Single mutations in a nanobody against a bacterial thioesterase superfamily protein

The starting design was a nanobody that set its CDR loops and part of its framework against one strand and two helices of a bacterial thioesterase superfamily protein. All structures and binding changes described here were computed, not measured. Residues are numbered sequentially along each chain.

Target sequence: MGAQGFLKGAALHRVELDVRVADLNYGNHLGNDSVLAYFHQGRVALLEGLGWSELDVGGAGLIMRSSEVDYRAQALLFDKLQLDIGVAMSARARCRFEYRLARPRDRVLIATGITSMAFFDYGRQRAARPPAQFVNRIDQLNRV

Starting nanobody: EVQLVESGGGLVQAGGSLRLSCVASGITVDGRSMAWYRQPPGNERDWVATILRYPPAYADSVKGRFTVSRDNAKNTLYLQMNSLEPEDTATYYCWDLNTRIWGQGTLVTVSS

In silico complex, binder last:
């Protein structure tokens, strides 16, 4: 598994984003926390587009175990960015989302990231096995 | 302003086929993640199918019977529905993942 393996040739989903005033840090650049918020927005949008939510992906929800972000370049107010998102099953019955945030105007890579997610039963507040529906659909999407 | 207009719904007998259209304006459907949902009478909206940048995805209940596609020249998203069952009776909605805009829906009724 490689970072670009989820994004072979094209993303599963691409989100178009504008950098807003509220997204800036005090140095007038896109804040590091705002990048994580963009990743979260994209993750939820992809899940919603597949008929799910973070609370329910076919009988269990997702809970984040870790995140990693590589900050490659700064972005400024009103920059137009593209966030590419992929998802795959990973080891230990988890899944991981991969993110690539870029500015297409000048082809600059702004940030990349990975979130590792475990399956969780929010109703019973305990760990859950990956739902078969989720595993099958995600595996199918990645056989492009 | 983004608008999505569904058409092609109607009455069809079980086992029959129907093709729904969703004409978009204000966005270009090419390369765009878009979805079909349906709302059975008296129930909530259920996800049906999504066309992503390259692979489509389908709800288990329609997989193998429904096909989502697009015609970029007509800026239109399609849902081909085959082997229809009474349980497929619903108002079908087109939805754009990015703008979160819904169409007005088109009614499909599948009779026994």
């Amino acid at each position: 598994m490689g970072a670009q393996g989820f994004l072979k040739g094209a993303a599963l989903h691409r989100v178009e984003l504008d950098v807003r005033v509220a997204d800036l840090n005090y140095g007038n650049h896109l804040g590091n926390d705002s990048v994580l918020a963009y990743f979260h927005q994209g993750r939820v949008a992809l899940l919603e587009g597949l008929g799910w939510s973070e609370l329910d992906v076919g009988g269990a929800g997702l809970i984040m175990r870790s995140s990693e972000v590589d900050y490659r370049a700064q972005a400024l107010l009103f920059d137009k960015l593209q966030l590419d998102i992929g998802v795959a099953m990973s080891a230990r019955a988890r899944c991981r989302f991969e993110y690539r945030l870029a500015r297409p105007r000048d082809r600059v890579l702004i940030a990349t990231g990975i979130t590792s997610m475990a399956f969780f039963d929010y109703g019973r507040q305990r760990a859950a096995r990956p739902p078969a529906q989720f595993v099958n659909r995600i595996d199918q999407l990645n056989r492009v | 302003e983004v608008q999505l207009v569904e058409s092609g719904g109607g009455l069809v007998q079980a086992g029959g086929s129907l093709r729904l259209s969703c004409v978009a304006s204000g966005i270009t459907v090419d390369g765009r993640s878009m979805a079909w949902y349906r709302q059975p009478p008296g129930n909530e909206r259920d996800w049906v199918a999504t066309i992503l940048r390259y692979p489509p995805a389908y709800a288990d209940s329609v997989k193998g019977r429904f096909t989502v596609s697009r015609d970029n020249a007509k800026n239109t998203l399609y849902l081909q529905m085959n082997s229809l069952e009474p349980e497929d009776t619903a108002t079908y909605y087109c939805w754009d993942l990015n703008t979160r805009i819904w169409g007005q829906g088109t009614l499909v009724t599948v009779s026994s």

On the target's strand, H13 hydrogen-bonded to the binder's S33, and L12 paired backbone to backbone with the binder's R53. On the first helix, the target's G49 backbone took hydrogen bonds from the binder's W47 and T50, while E48 formed a salt bridge with the binder's R100. The second helix, carrying Q133, R137 and L141, met CDR2 and the nearby framework. Each variant was made from the best design so far, the incumbent, and compared with it.

L52->F in CDR2 was evaluated for its effect on binding, and the prediction was favorable. Leucine had packed against the target's L12, L46 and L141. Phenylalanine gave up L141 but added H13, G49 and L50, so the larger ring probably filled the hydrophobic space between strand and helix better. The binder's D60 also gained a salt bridge with target R137. This variant became the incumbent.

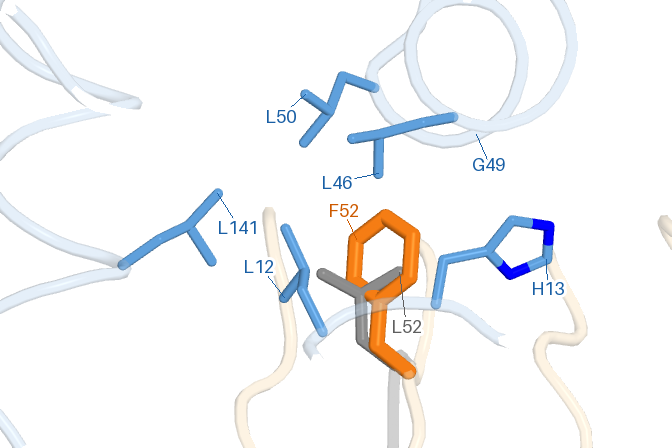
L52->F with the old side chain in gray, the new one in orange, and target residues including L12, H13, L46 and L50 in blue. The close-ups each come from a single predicted structure, whose polar contacts are dashed; only those that persist from model to model count as bonds in the text.

The S33->A variant, in CDR1, had a far lower predicted affinity than the incumbent. Serine had hydrogen-bonded to and packed against target H13. Alanine lacks the hydroxyl, and the model could no longer place the binder reliably, suggesting that this small polar contact mattered.

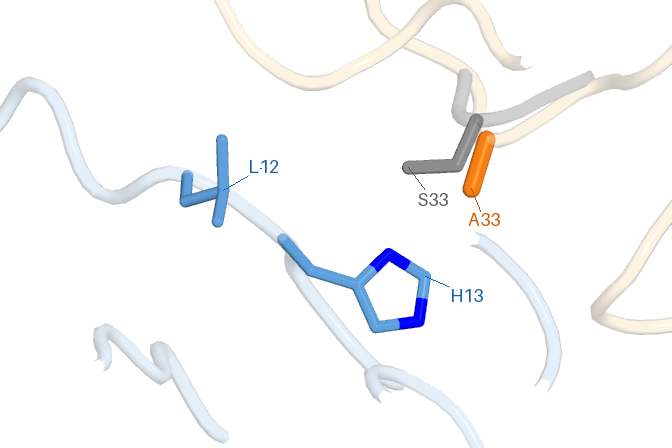
S33->A, overlaid on the incumbent's pose, with target L12 and H13.

Relative to the incumbent, N98->R in CDR3 was predicted to strongly disfavor complex formation. Asparagine had only grazed the target's R14, V15 and E16, yet arginine left no dependable binding arrangement. Such light contacts did not explain so large a loss.

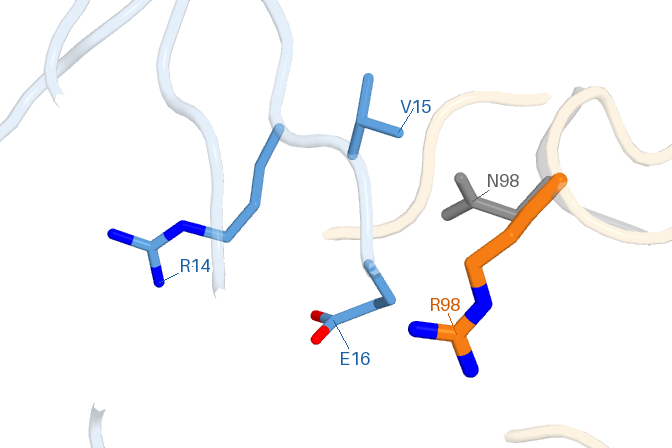
N98->R, overlaid on the incumbent's pose, with target R14, V15 and E16.

Y58->D in CDR2 left the binder holding the target less tightly in the model. Tyrosine had only brushed target R137, whereas aspartate hydrogen-bonded to it through its backbone, and the binder's R53 gained packing on target H13. These added contacts did not account for the decline.

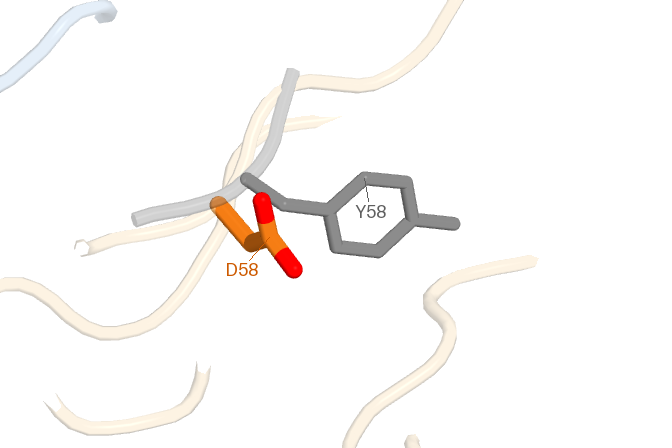
Y58->D, with no target residue close enough to be drawn.

Swapped into the incumbent, F52->Q severely impaired predicted binding. The ring had lain against the target's L12, H13, L46, G49 and L50, and with glutamine no convincing complex emerged. A flexible polar amide was probably a poor match for this largely nonpolar patch.

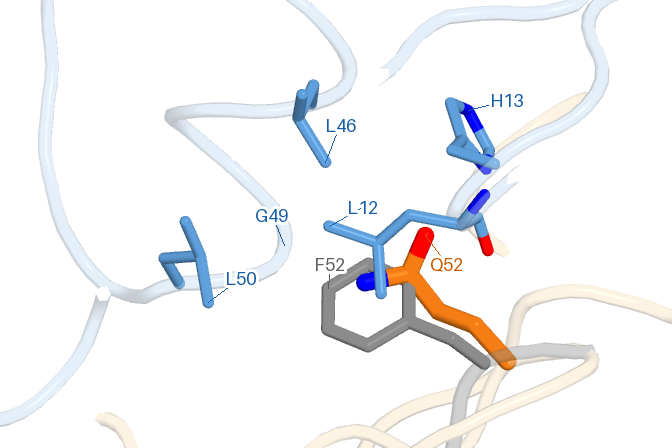
F52->Q, overlaid on the incumbent's pose, with target L12, H13, L46, G49 and L50.

For R53->M in CDR2, the computed effect on binding was favorable. Arginine had packed against target R14, placing two positive charges close together. Methionine kept the backbone hydrogen bond with target L12 and packed along L12, H13 and R14, while the binder's Y58 gained a backbone hydrogen bond to target R137. Broader packing and relief of repulsion may have helped in this setting. The variant became the incumbent, carrying F52 and M53.

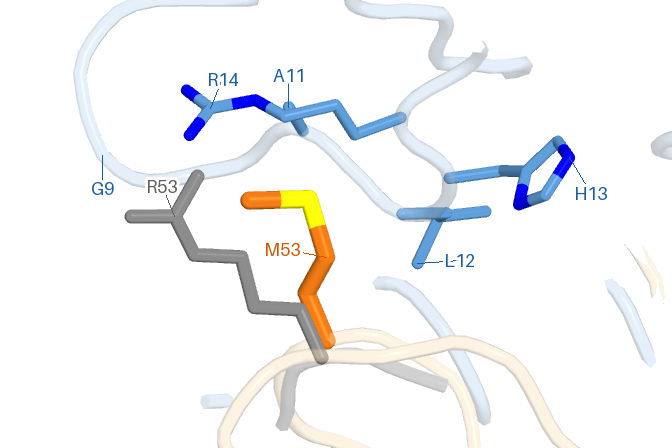
R53->M with target A11, L12, H13 and R14.

The Y54->F variant, also in CDR2, had about the same predicted affinity as the incumbent. Neither ring held a consistent contact with the target, so the hydroxyl apparently contributed little. The binder's Y58 lost its backbone bond to target R137 without evident cost. Tyrosine stayed.

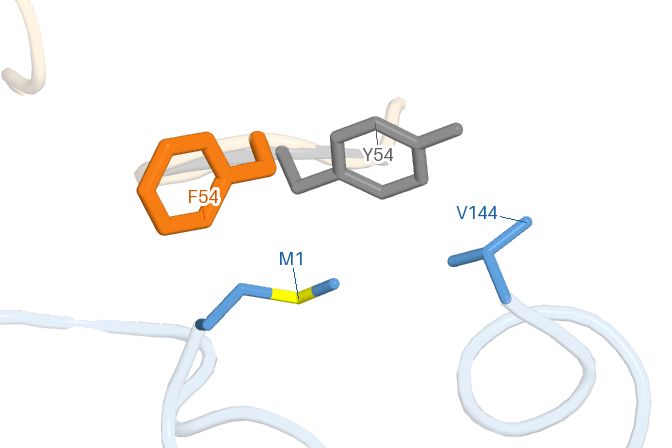
Y54->F with target M1 and V144.

N98->I appeared to weigh heavily against complex formation in the model. In this incumbent, asparagine hydrogen-bonded to the backbone of target E16. Isoleucine's branched, nonpolar side chain cannot make such a bond, which may be why the binder found no reliable placement.

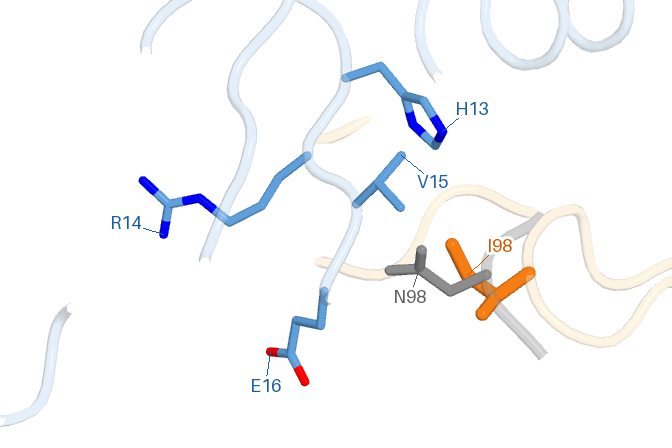
N98->I with target H13, R14, V15 and E16.

N98->G was expected to leave the binder attached far less tightly. Glycine removed the side chain that had reached the target's E16 backbone, and again the complex could not be modelled with confidence. With large, nonpolar and minimal replacements all faring badly, asparagine's compact amide seemed to be what this strand favored.

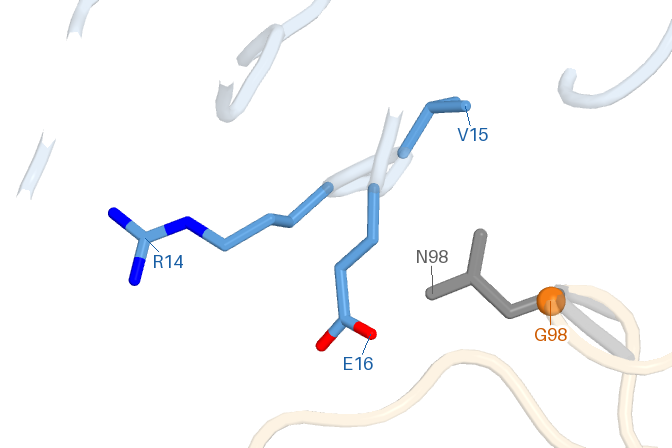
N98->G, overlaid on the incumbent's pose, with target R14, V15 and E16.

Introduced into CDR3, L97->F impaired predicted binding. Leucine had packed on the target's H13 and G49, and phenylalanine kept both and added E48. The extra contact brought no benefit, perhaps because a rigid ring fitted this space less comfortably.

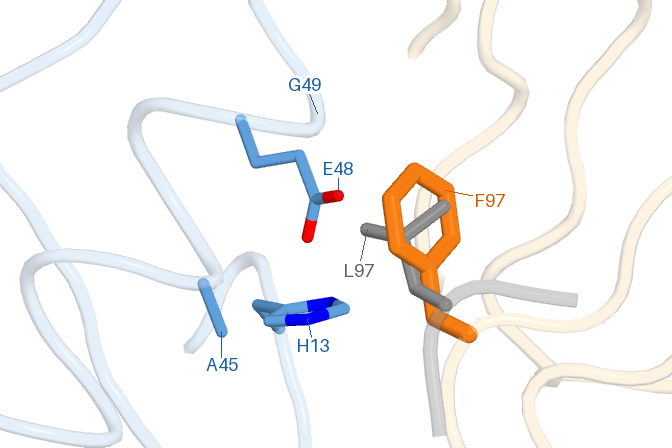
L97->F with target H13, A45, E48 and G49.

When P55->A in CDR2 was evaluated, the predicted effect was favorable. Proline had packed against the target's L12 and L141, and alanine kept only L141. Removing proline's backbone constraint may have let the loop settle better, since the binder's Y54 now lay against target A10, A11 and L12. The mutation joined F52 and M53 in the incumbent.

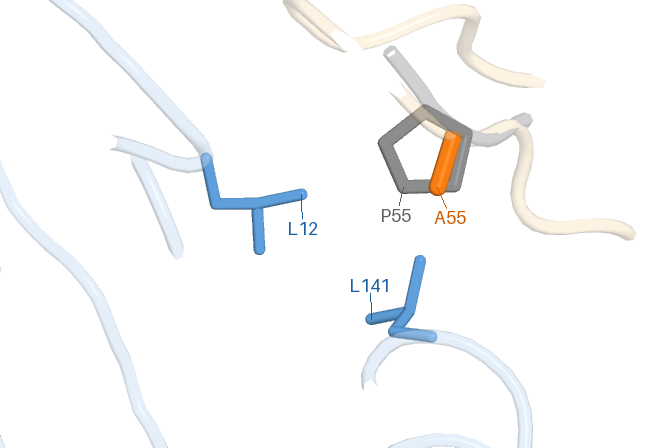
P55->A with target L12 and L141.

The S33->G variant's computed affinity was lower than the incumbent's. Serine's hydrogen bond to target H13 gave way to a glancing touch, and a new bond from the binder's Y37 to the target's E48 backbone evidently did not compensate. The contacts did not explain why glycine cost less than alanine had.

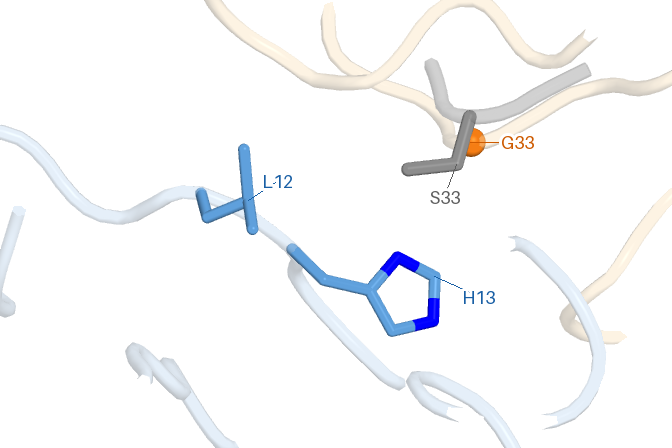
S33->G with target L12 and H13.

Y54->Q was predicted to leave complex formation essentially unaffected. Tyrosine's packing on the target's A10, A11 and L12 shrank to faint contact with A11 and V144, while the binder's N98 gained a hydrogen bond to the target's R14 backbone. The ring seemed dispensable, though the incumbent retained it.

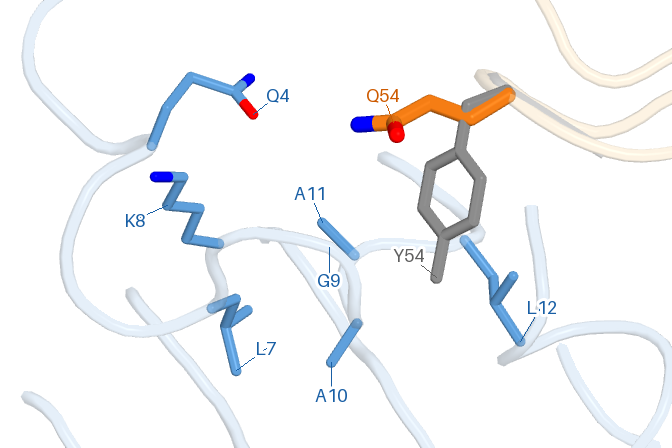
Y54->Q with target residues including A10, A11 and L12.

By prediction, S33->N left the binder gripping the target far less tightly. Like serine, asparagine hydrogen-bonded to target H13, and it also packed there, while the binder's Y37 gained a bond to the target's E48 backbone. However, the binder's M53 lost its packing on target A11 and L12 and its backbone bond with L12. The larger side chain probably pushed CDR2 off the strand, so position 33 appeared to need small size as well as a hydrogen bond.

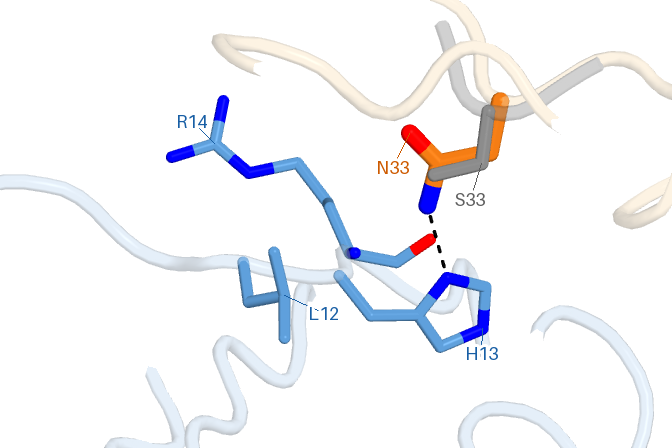
S33->N with target L12, H13 and R14.

Swapped into the incumbent, the reversion M53->R did not appreciably alter predicted binding. Arginine kept methionine's backbone bond with target L12 and its packing on L12, H13 and R14. It again sat near R14's positive charge, but now formed a salt bridge with target D84 and a hydrogen bond to the A11 backbone, while the binder's A55 lost touch with target L141. The new polar contacts may have offset the repulsion, so methionine's earlier advantage seemed to depend on the surrounding loop. Methionine stayed.

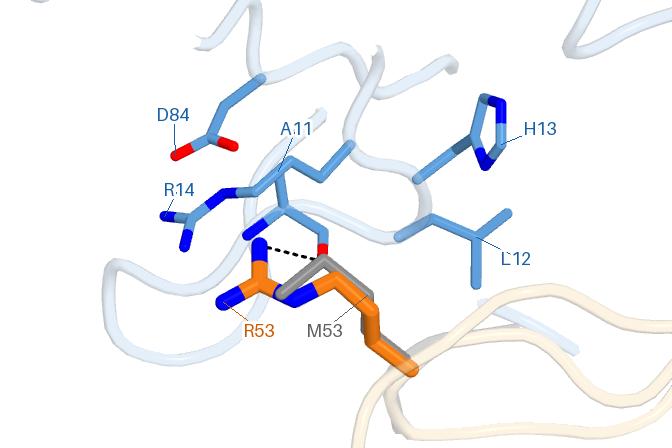
M53->R with target A11, L12, H13, R14 and D84.

For M53->L, the computed call was neutral. Leucine reproduced methionine's packing from target A11 through R14 and the backbone bond with L12. The binder's A55 lost contact with target L141, and its A57 and Y58 with target R137, at no clear cost. The backbone pairing, shared by all three residues tried here, probably mattered more than side-chain identity. The incumbent was unchanged.

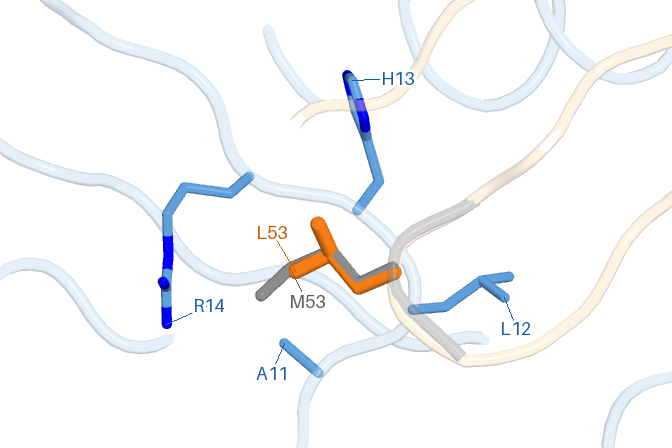
M53->L with target A11, L12, H13 and R14.

Tried again with M53 and A55 in place, F52->Q gave a far lower predicted affinity than the incumbent. Without the ring's packing on the target's L12, H13, G49 and L50, the binder once more had no trustworthy placement. The two loop mutations had apparently not reduced its reliance on a hydrophobic residue here.

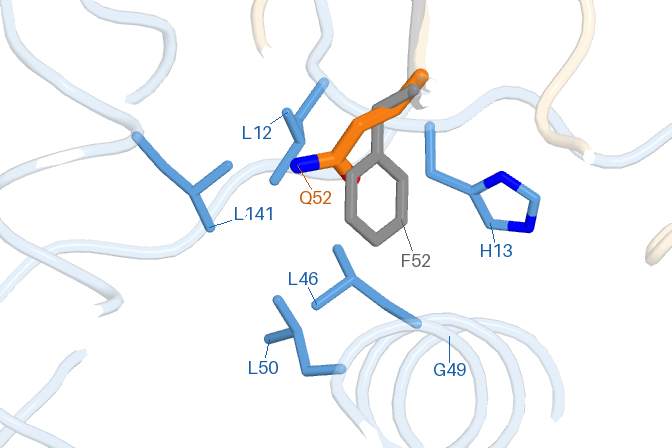
F52->Q, overlaid on the incumbent's pose, with target L12, H13, G49 and L50.

Relative to the incumbent, A55->F disfavored complex formation in the model. Alanine had packed on target L141, whereas phenylalanine only skimmed L12 and L141, and the binder's Y54 lost its packing on target A11 and L12. The bulky ring probably kept the loop from lying close.

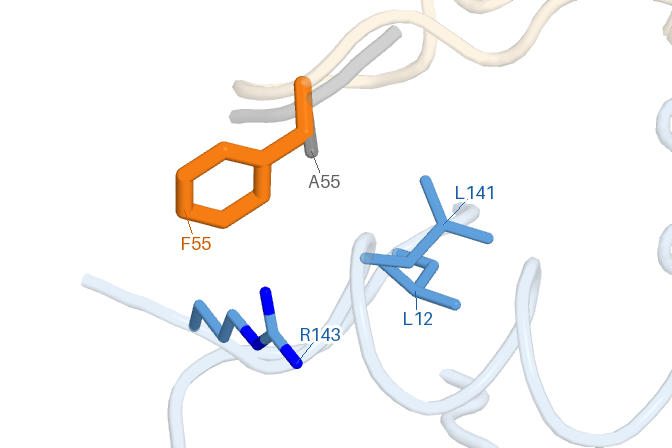
A55->F with target L12, L141 and R143.

The best design overall carried L52->F, R53->M and P55->A, all in CDR2. Its modelled interface was confident, and its predicted binding was far better than that of the starting design.

Final nanobody: EVQLVESGGGLVQAGGSLRLSCVASGITVDGRSMAWYRQPPGNERDWVATIFMYAPAYADSVKGRFTVSRDNAKNTLYLQMNSLEPEDTATYYCWDLNTRIWGQGTLVTVSS

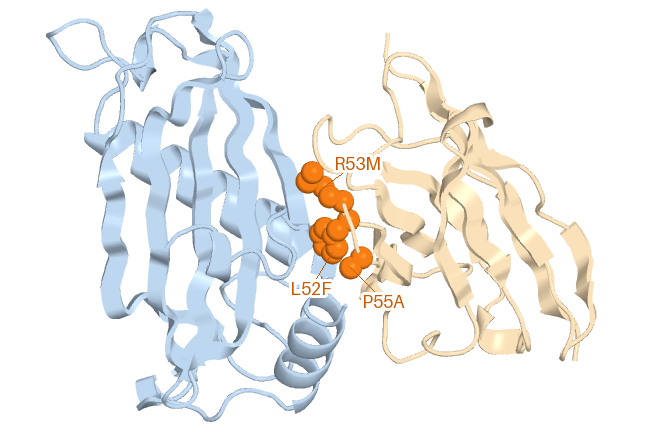
The whole final complex, with the target in pale blue, the binder in pale orange and the side chains that differ from the start as orange spheres.

For this target, the predictions favored three binder residues above all: a large hydrophobic one at 52, with phenylalanine covering the target's L12, H13, G49 and L50; serine at 33, bonded to target H13; and asparagine at 98, bonded to the target's E16 backbone. They also favored alanine at 55, leucine at 97 and tyrosine over aspartate at 58. Position 53 paired with the target's L12 backbone and, with A55 present, accepted methionine, leucine or arginine, while 54 tolerated both aromatic and polar residues. The binder's W47 and T50 on target G49, D60 on target R137 and R100 on target E48 were part of the final interface but were never mutated, so their importance remained untested. The predictions argued against a polar residue at 52, phenylalanine at 55 or 97, and every replacement tried at 33 and 98.